Mutating a minibinder against an AbiEii/AbiGii toxin family protein

The target was a nucleotidyl transferase of the AbiEii/AbiGii toxin family from Actinomycetes, possibly a single domain of it: MDWRDTEPVRLQVGPVLSLDDAIGNKVSALYSRAEARDFLDVDSIRASGHFTDQRLLVAARERDPGFDAAMFAQQLDRAVRLTPDRVAEYGVNETELEGIQARFQQWAARIRRDLHFDQTDSPEHRRGLTF

The starting minibinder was: PPDSLSLDLPAGSRVEDAYAAAERALRADGFTPAASRDDPDLGISAIFRNADGYVVLLQIDRYPGDDADRVRSVNFYLAREEDVPPDLYRIFLR

Predicted structure:
């Protein structure tokens, strides 16, 4: 039995985060969780035209030092497992889903080409995938 | 605009109380609410703007399941309004 007043525990909200932190959080959720919403959010961010794929990868890596591009490409491949019923609640029809899946497949392929090219040390691709 | 905001919340704060506290702090810093959505399972997403062209994206996450009335986390994202693509507001409020 506690006879003394207990000081209230307070939750202090941390620093105000940047826009890059917000988009990095979305990419990190896709990296770690790979749920339907995570794919849809990141596809929408990419479709906006305001964030390059490199900017997205940098933002995610800055939030997660363990972020690995080869593992991320594997997570992107999981887009093929999405079904129309899993995305219907977000207003995504089957044609839109097929487009989303194709875009993630293309992104995964590009990441793998950049990683392979960096391993073969080709100078023609100086602007390849870098972290 | 500040690079951090302090918002003291008791452990186990209710989501509505956390939002009210966040709104008070943001208003004290010159921000006013522009849009919000309260998902009863996921939490509150809100947009605040000030007169100087800045925007705050506020995310209050609920605990899953039976404790969904309680705050899991609170995040503030600060940006210049000109830097935020219009589509990002829709994504954020999804």
């Amino acid at each position: 039995m506690d006879w003394r007043d207990t000081e209230p525990v307070r939750l202090q909200v941390g620093p105000v985060l940047s826009l890059d932190d917000a988009i990095g959080n979305k990419v990190s959720a896709l990296y770690s969780r790979a749920e339907a919403r995570d794919f849809l959010d990141v596809d929408s961010i990419r479709a906006s035209g305001h964030f390059t794929d490199q900017r997205l990868l940098v933002a995610a890596r800055e939030r997660d030092p363990g972020f690995d591009a080869a593992m991320f490409a594997q997570q992107l491949d999981r887009a093929v497992r999405l079904t129309p019923d899993r995305v219907a609640e977000y207003g995504v029809n089957e044609t839109e889903l097929e487009g989303i899946q194709a875009r993630f497949q293309q992104w995964a392929a590009r990441i793998r080409r950049d990683l392979h090219f960096d391993q073969t040390d080709s100078p023609e691709h100086r602007r390849g995938l870098t972290f | 605009p500040p690079d951090s905001l302090s918002l003291d919340l008791p452990a186990g704060s209710r989501v509505e109380d956390a939002y009210a506290a966040a709104e008070r702090a943001l208003r004290a810093d010159g921000f006013t609410p522009a849009a919000s959505r309260d998902d009863p399972d996921l939490g509150i997403s809100a947009i605040f703007r000030n007169a100087d062209g800045y925007v705050v994206l506020l995310q209050i996450d609920r605990y899953p399941g039976d404790d969904a009335d309680r705050v899991r986390s609170v995040n503030f994202y600060l940006a210049r309004e000109e830097d935020v693509p219009p589509d990002l507001y829709r994504i954020f409020l999804r």

The structures and binding effects described here, however plausible, were all computed rather than measured.

Here is what the first round's mutations, S4K and Y77W, did to the binder: they lowered its predicted affinity. Binder Ser4, in a loop, had rested on target Pro15. Binder Tyr77, on the fourth strand, had packed against target Leu17, Asp21 and Ala22 and hydrogen-bonded to Asn25. Tryptophan is bulkier and lacks that hydroxyl, but the variant could not be placed reliably, so the cause stayed uncertain. The starting design remained the template, the best design so far and the basis for the next round.

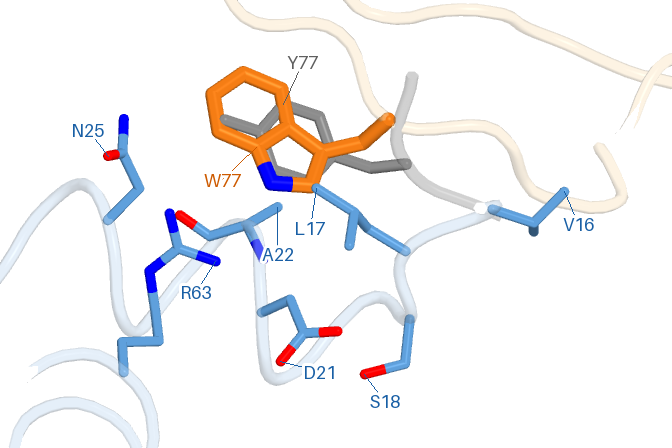
Y77W near target Leu17, Asp21, Ala22 and Asn25, with the old side chain gray, the new one orange and target residues blue. Throughout, dashed lines are the polar contacts of just the one model drawn; a bond that most other predictions lack is treated as absent in the text.

As a result of D8L and I91F, predicted affinity decreased, and both were dropped. The binder's loop residue Asp8 had lain against target Arg10, while Ile91, on its second helix, had packed on target Asp41, Ser44 and Ile45. Leucine removed a negative charge beside an arginine, and phenylalanine may have crowded the target helix. With no trustworthy pose, neither idea could be checked.

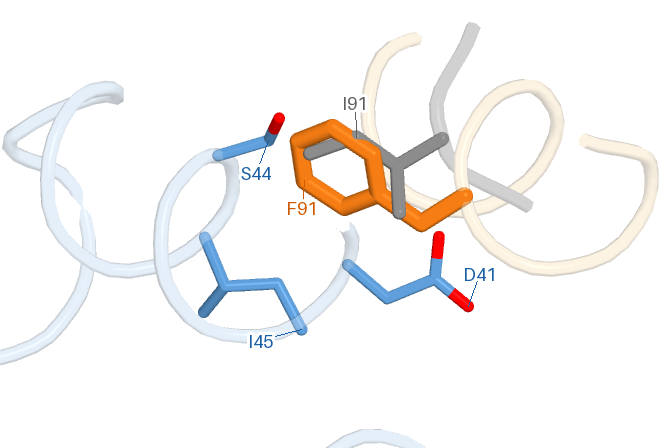
I91F beside target Asp41, Ser44 and Ile45.

L9V with F76L brought no real change from the template in predicted binding and was not kept. Binder Val9 lost the packing and backbone hydrogen bond that Leu9 had made with target Leu11. On the fourth strand, Leu76 preserved Phe76's packing on target Val13 and Val16 and its backbone bond to Leu17. That patch seemed to accept a hydrophobic side chain without a ring.

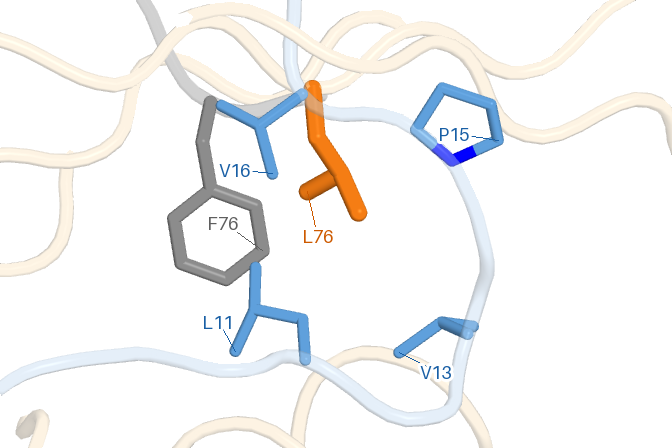
F76L with target Leu11, Val13, Pro15 and Val16.

What D8E and L9F did was leave predicted affinity about the same, so the template stood. The mutations lengthened the acid next to target Arg10 and put a ring where the binder had met target Leu11. The variant's placement was too uncertain to say whether either contact survived.

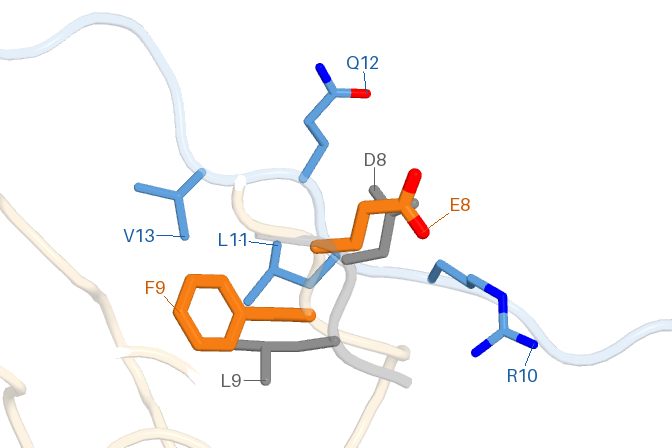
L9F and D8E, laid onto the earlier design's pose, near target Arg10, Leu11, Gln12 and Val13.

With L42V and Y77S, predicted affinity held, and neither was adopted. On the binder's second strand, Val42 packed on target Arg37 as leucine had. Ser77 kept only target Leu17, giving up Asp21, Ala22 and the hydrogen bond to Asn25. The contacts did not explain why so much could be lost at so little cost.

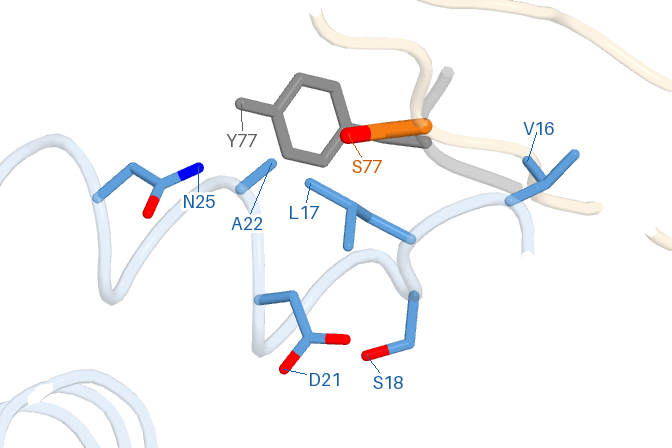
Y77S with target Leu17, Asp21, Ala22 and Asn25.

D8S with Q59E improved on the template in predicted binding. Binder Ser8 only grazed target Arg10, but on the third strand, where Gln59 had made no lasting contact, Glu59 formed a salt bridge with target Lys26. Binder Asn75 also reached target Leu17, and binder Arg94 gained packing on target Arg37 and a hydrogen bond to the Leu40 backbone. The new charge pair was a plausible contributor, though it was not tested alone. This variant became the template.

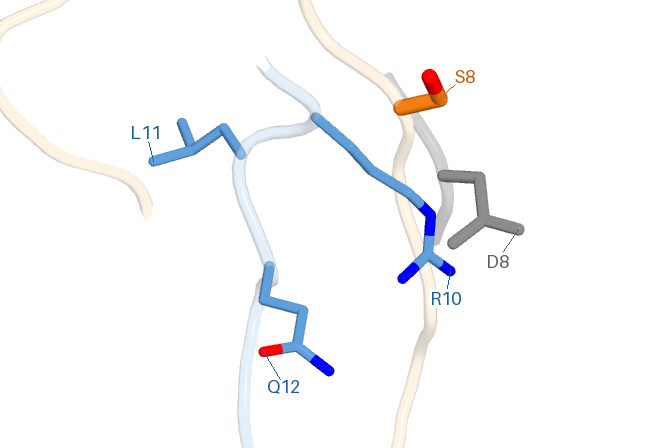
D8S beside target Arg10, Leu11 and Gln12.

The effect of L42Y and Y89A was to raise predicted affinity greatly. Where binder Leu42 had touched only target Arg37, tyrosine packed on both Arg33 and Arg37 and hydrogen-bonded to Glu35. That chemistry suited the site, since a ring can lie against arginines while its hydroxyl donates to a carboxylate. Binder position 89 had no steady contact before or after, yet its helix engaged differently: Asp87 bonded to target His50, Leu88 traded target Ile23 for Phe51, and Phe92 gained target Leu19. Binder Arg94 lost its two recent gains. Either mutation could have mattered, and both were carried forward.

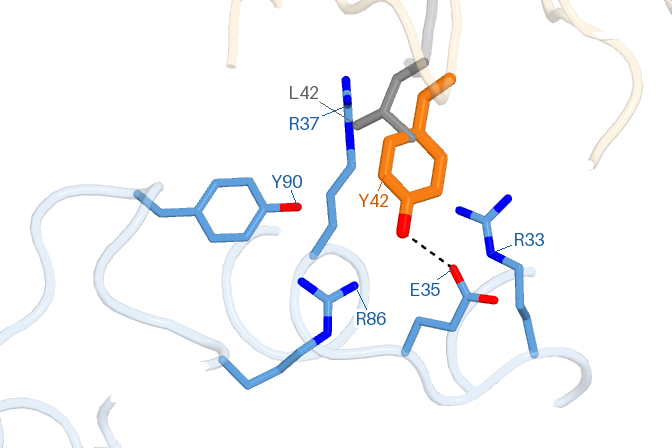
L42Y among target Arg33, Glu35, Arg37, Arg86 and Tyr90.

After S73V and R94L, predicted affinity fell sharply, and the pair was discarded. Binder position 73 stayed off the interface. Arg94, the binder's terminal residue, had packed on target Leu40, formed a salt bridge with Asp41 and hydrogen-bonded to Ser44. Leucine packed on target Leu40 and Tyr90 but supplied neither polar interaction, which probably accounted for much of the drop. Binder Leu88 also lost target Phe51.

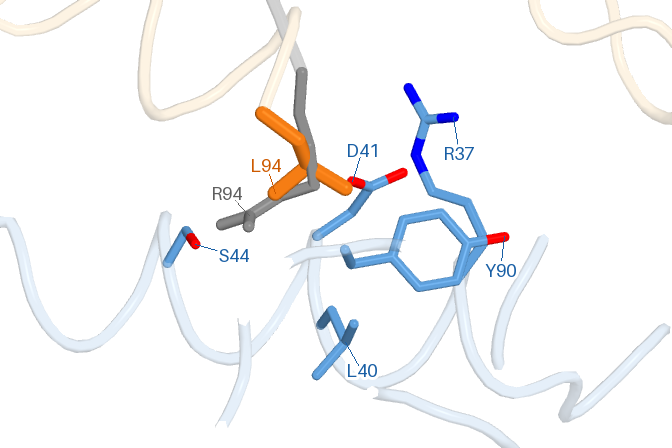
R94L with target Leu40, Asp41, Ser44 and Tyr90.

R72K with L88F was a large regression from the template in predicted binding. Neither residue at binder position 72 held on to the target. Binder Leu88 had packed on target Leu19 and Phe51, whereas phenylalanine only brushed Leu19 and Ile23, and binder Asp87 lost its bond to target His50. The ring apparently fitted this hydrophobic patch less well. The template was retained.

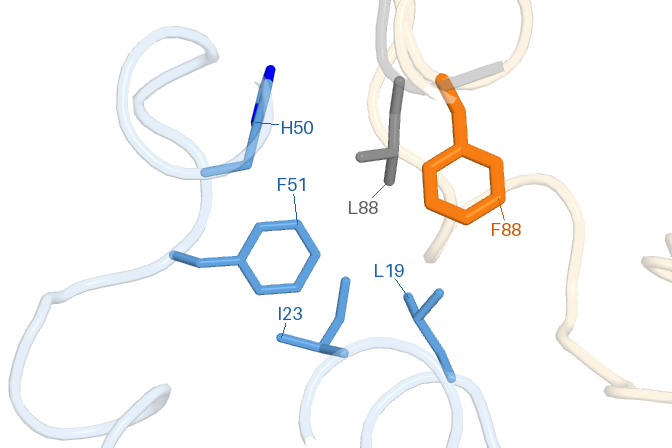
L88F near target Leu19, Ile23, His50 and Phe51.

What E59D and R72E did was keep predicted affinity essentially unchanged, and they were not taken up. The shorter binder Asp59 no longer reached target Lys26, and position 72 still made no regular contact despite its reversed charge. This suggested that the Lys26 salt bridge was dispensable by this stage, and argued against crediting it too heavily for the earlier gain.

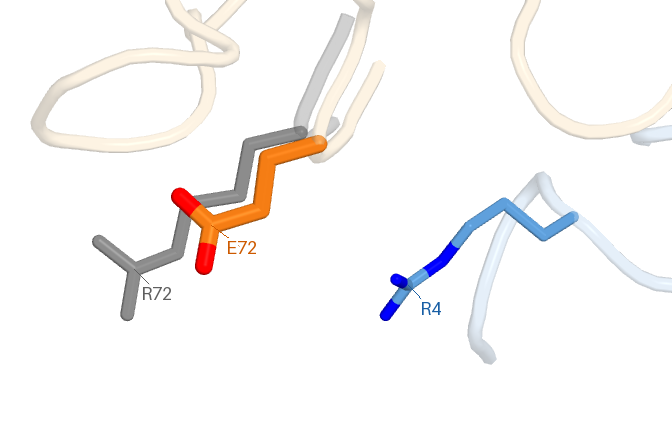
R72E with target Arg4.

As a result of A35G and D67Q, predicted affinity increased, and both entered the template. Binder position 35 lay on the first strand and 67 in a loop, and neither touched the target consistently before or after. The contacts did not account for the gain; an indirect effect through backbone flexibility or overall charge was possible.

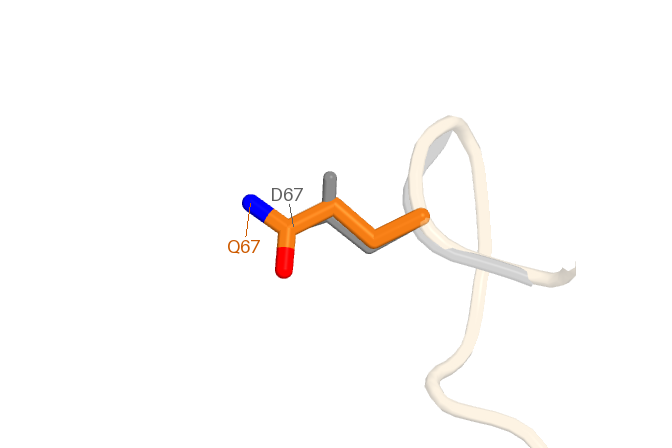
D67Q, with the old binder laid onto the new pose and no target residue close enough to draw.

R37S with L88I fell behind the new template in predicted binding and was set aside. The binder's own position 37 had no stable contact either way. Ile88 kept target Phe51 and added His50, but binder Phe92 lost target Leu19, and Tyr42 lost target Arg33 and Glu35. Binder Arg94 also came close to the like-charged target Arg37. A restored bridge from binder Glu59 to target Lys26 and packing of binder Ile91 on target Asp41 evidently did not compensate.

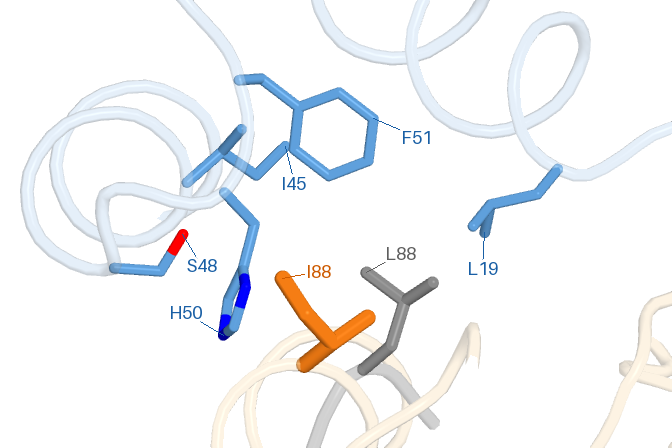
L88I with target Leu19, Ile45, Ser48, His50 and Phe51.

The effect of S73A and L88I was to lower predicted affinity, leaving the template in place. Binder position 73 remained out of contact, while Ile88 exchanged target Phe51 for His50. Once more binder Phe92 lost target Leu19. The same loss with two different partner mutations hinted that isoleucine, branched close to the backbone, altered how this helix sat.

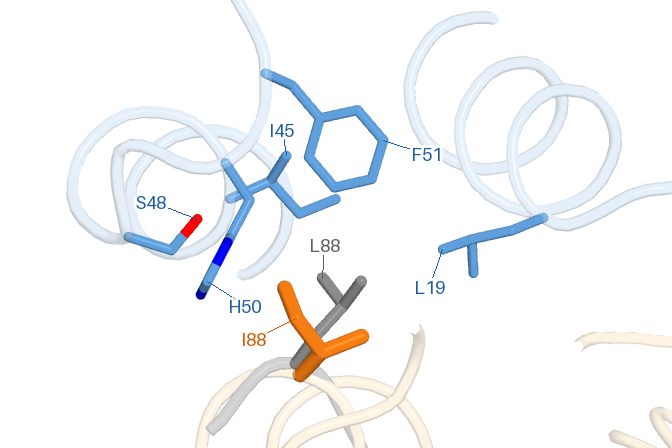
L88I near target Leu19, His50 and Phe51.

With I91M and F92L, predicted affinity decreased, and neither was kept. Binder Ile91 had packed on target Ser44 and Ile45, but methionine retained only Ser44. Binder Phe92 had spanned target Leu19, Ala22, Ile23 and Lys26. In a shifted pose, Leu92 instead lay on target Asp41 and made a backbone hydrogen bond to Arg37. Binder Asp87 and Arg94 lost their links to target His50 and Asp41, respectively, and binder Asp39 approached the like-charged target Glu89. The original hydrophobic pair had probably helped hold the helix in register.

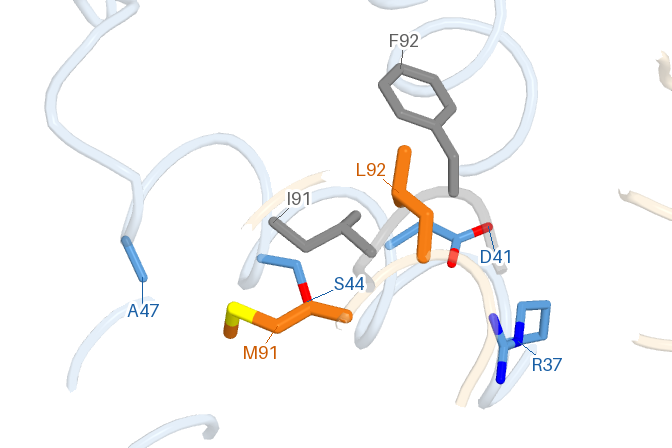
F92L and I91M, with the old binder laid onto the new pose, near target Arg37, Asp41, Ser44 and Ala47.

L57I with Y77L was predicted to bind far less well than the template and was rejected. Binder Leu57, on the third strand, had only skimmed target Leu19 and Ala22, and isoleucine lost even that. Binder Tyr77 had covered target Leu17, Ser18, Asp21 and Ala22 and bonded to Asn25, whereas leucine touched just Ser18 and Leu19. The pose moved, breaking the backbone bond from binder Leu78 to target Leu17 and the bond from Tyr42 to target Glu35. Since serine at 77 had been tolerated in the starting design, the tyrosine's importance may have depended on the surrounding interface.

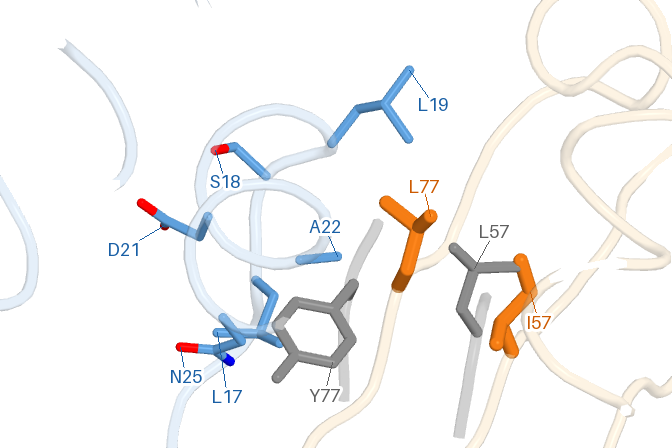
Y77L and L57I with target Leu17, Ser18, Leu19, Asp21, Ala22 and Asn25.

What D83L and R94V did was cut predicted affinity severely, and they too were dropped. Binder Asp83, in a loop, had made only glancing contact with target Leu19. Valine could not reproduce binder Arg94's side-chain bonds to target Asp41 and Ser44. No dependable pose emerged, but the outcome agreed with the earlier loss of this arginine.

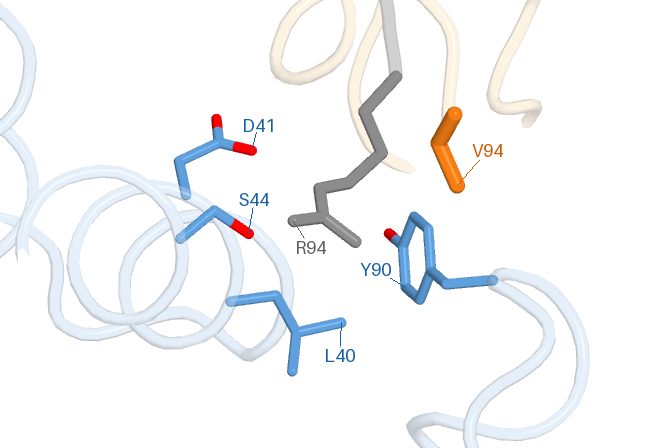
R94V beside target Leu40, Asp41, Ser44 and Tyr90.

Following L57I and R94L, predicted affinity dropped steeply, so the template stayed. Binder Ile57 just grazed target Leu19, and Leu94 made only faint contact with target Leu40, Asp41 and Ser44. Binder Tyr42 swapped its bond to target Glu35 for bonds to Arg33 and Asp38, and Glu59 regained target Lys26, without rescuing the design. Large losses with three different partner mutations pointed to removal of Arg94 as the common cause.

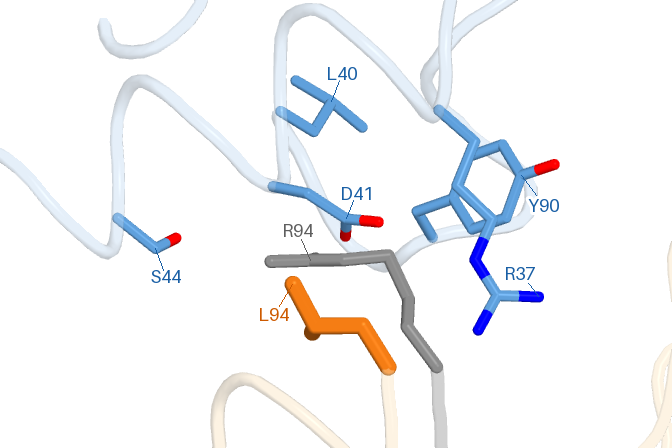
R94L with target Arg37, Leu40, Asp41 and Ser44.

F31P with L78Y marked a large step back in predicted binding and was not retained. Binder Phe31 lay in a loop with no steady target contact, while Leu78 had packed on target Val16 and made a backbone bond to Leu17. Tyrosine may have crowded that strand pairing, or proline may have disturbed the binder's fold. The pose was too doubtful to distinguish them.

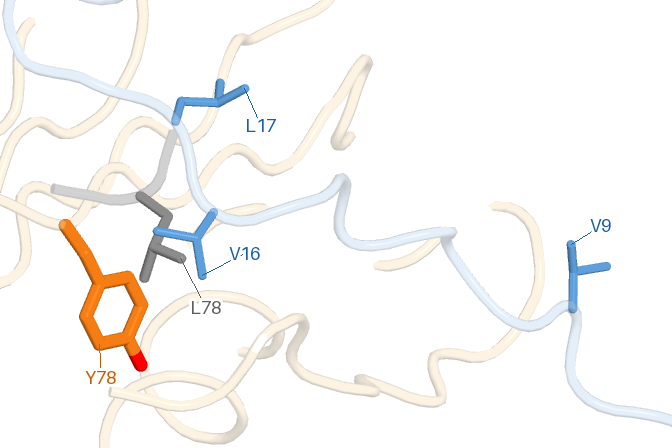
L78Y near target Val9, Val16 and Leu17.

The effect of Y77F and L88F was to lower predicted affinity greatly, and the template was kept. Binder Phe77 still packed on target Leu17, Asp21 and Ala22 but had no hydroxyl for Asn25. Binder Phe88 left target Phe51 for Leu19 and Ile23. As the pose shifted, binder Tyr42, Asp87 and Phe92 lost target Glu35, His50 and Leu19, respectively. L88F had already accompanied one large loss, so the missing hydroxyl could not take the blame alone.

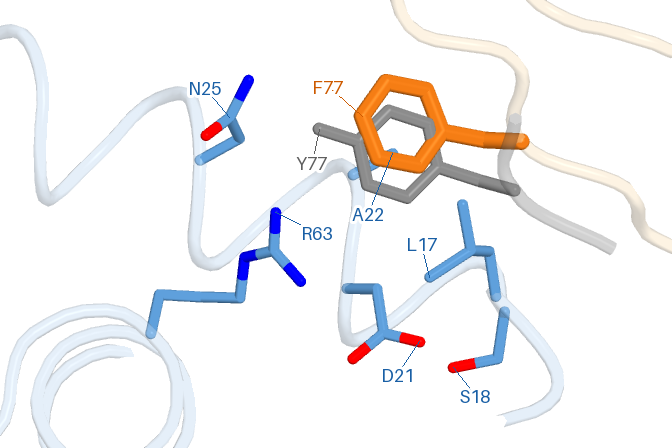
Y77F with target Leu17, Ser18, Asp21, Ala22 and Asn25.

The best design overall came from round eleven and carried D8S, A35G, L42Y, Q59E, D67Q and Y89A. It was predicted to bind far better than the start, with a confidently modelled interface: PPDSLSLSLPAGSRVEDAYAAAERALRADGFTPAGSRDDPDYGISAIFRNADGYVVLLEIDRYPGDQADRVRSVNFYLAREEDVPPDLARIFLR

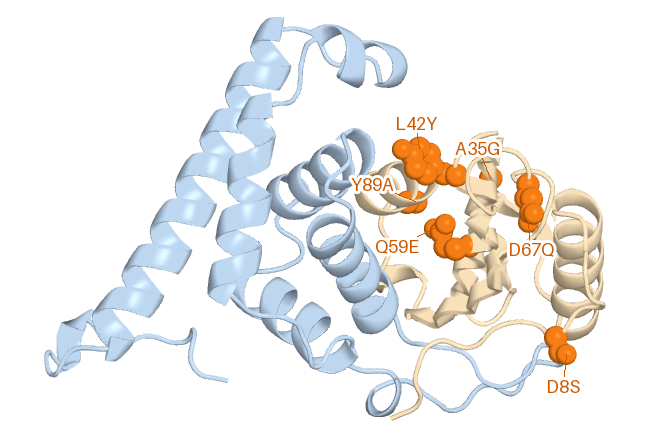
The final complex, with the target pale blue, the binder pale orange and side chains that differ from the start as orange spheres.

The predictions favored a binder strand whose residues 76 and 78 paired by their backbones with target Leu17 and laid hydrophobic side chains on the Val13 and Val16 patch. Phenylalanine or leucine served at 76, and leucine was the safer choice at 78. Between them, Tyr77 covered the start of a target helix and bonded to Asn25. At the target's charged Arg33, Glu35 and Arg37, the preferred arrangement was binder Tyr42, with binder Asp39 forming a salt bridge to Arg37.

Along the binder's second helix, the predictions favored Asp87 for target His50, Leu88 for Phe51, Ile91 for Ser44 and Ile45, and an aromatic Phe92 across Leu19, Ala22, Ile23 and Lys26. The terminal Arg94 supplied a long, positive hydrogen-bond donor for target Leu40, Asp41 and Ser44. Although every mutation was tested with a partner, the recurring warnings were against a hydrophobic residue at 94, phenylalanine or isoleucine at 88, and changes that pulled the binder out of this pose.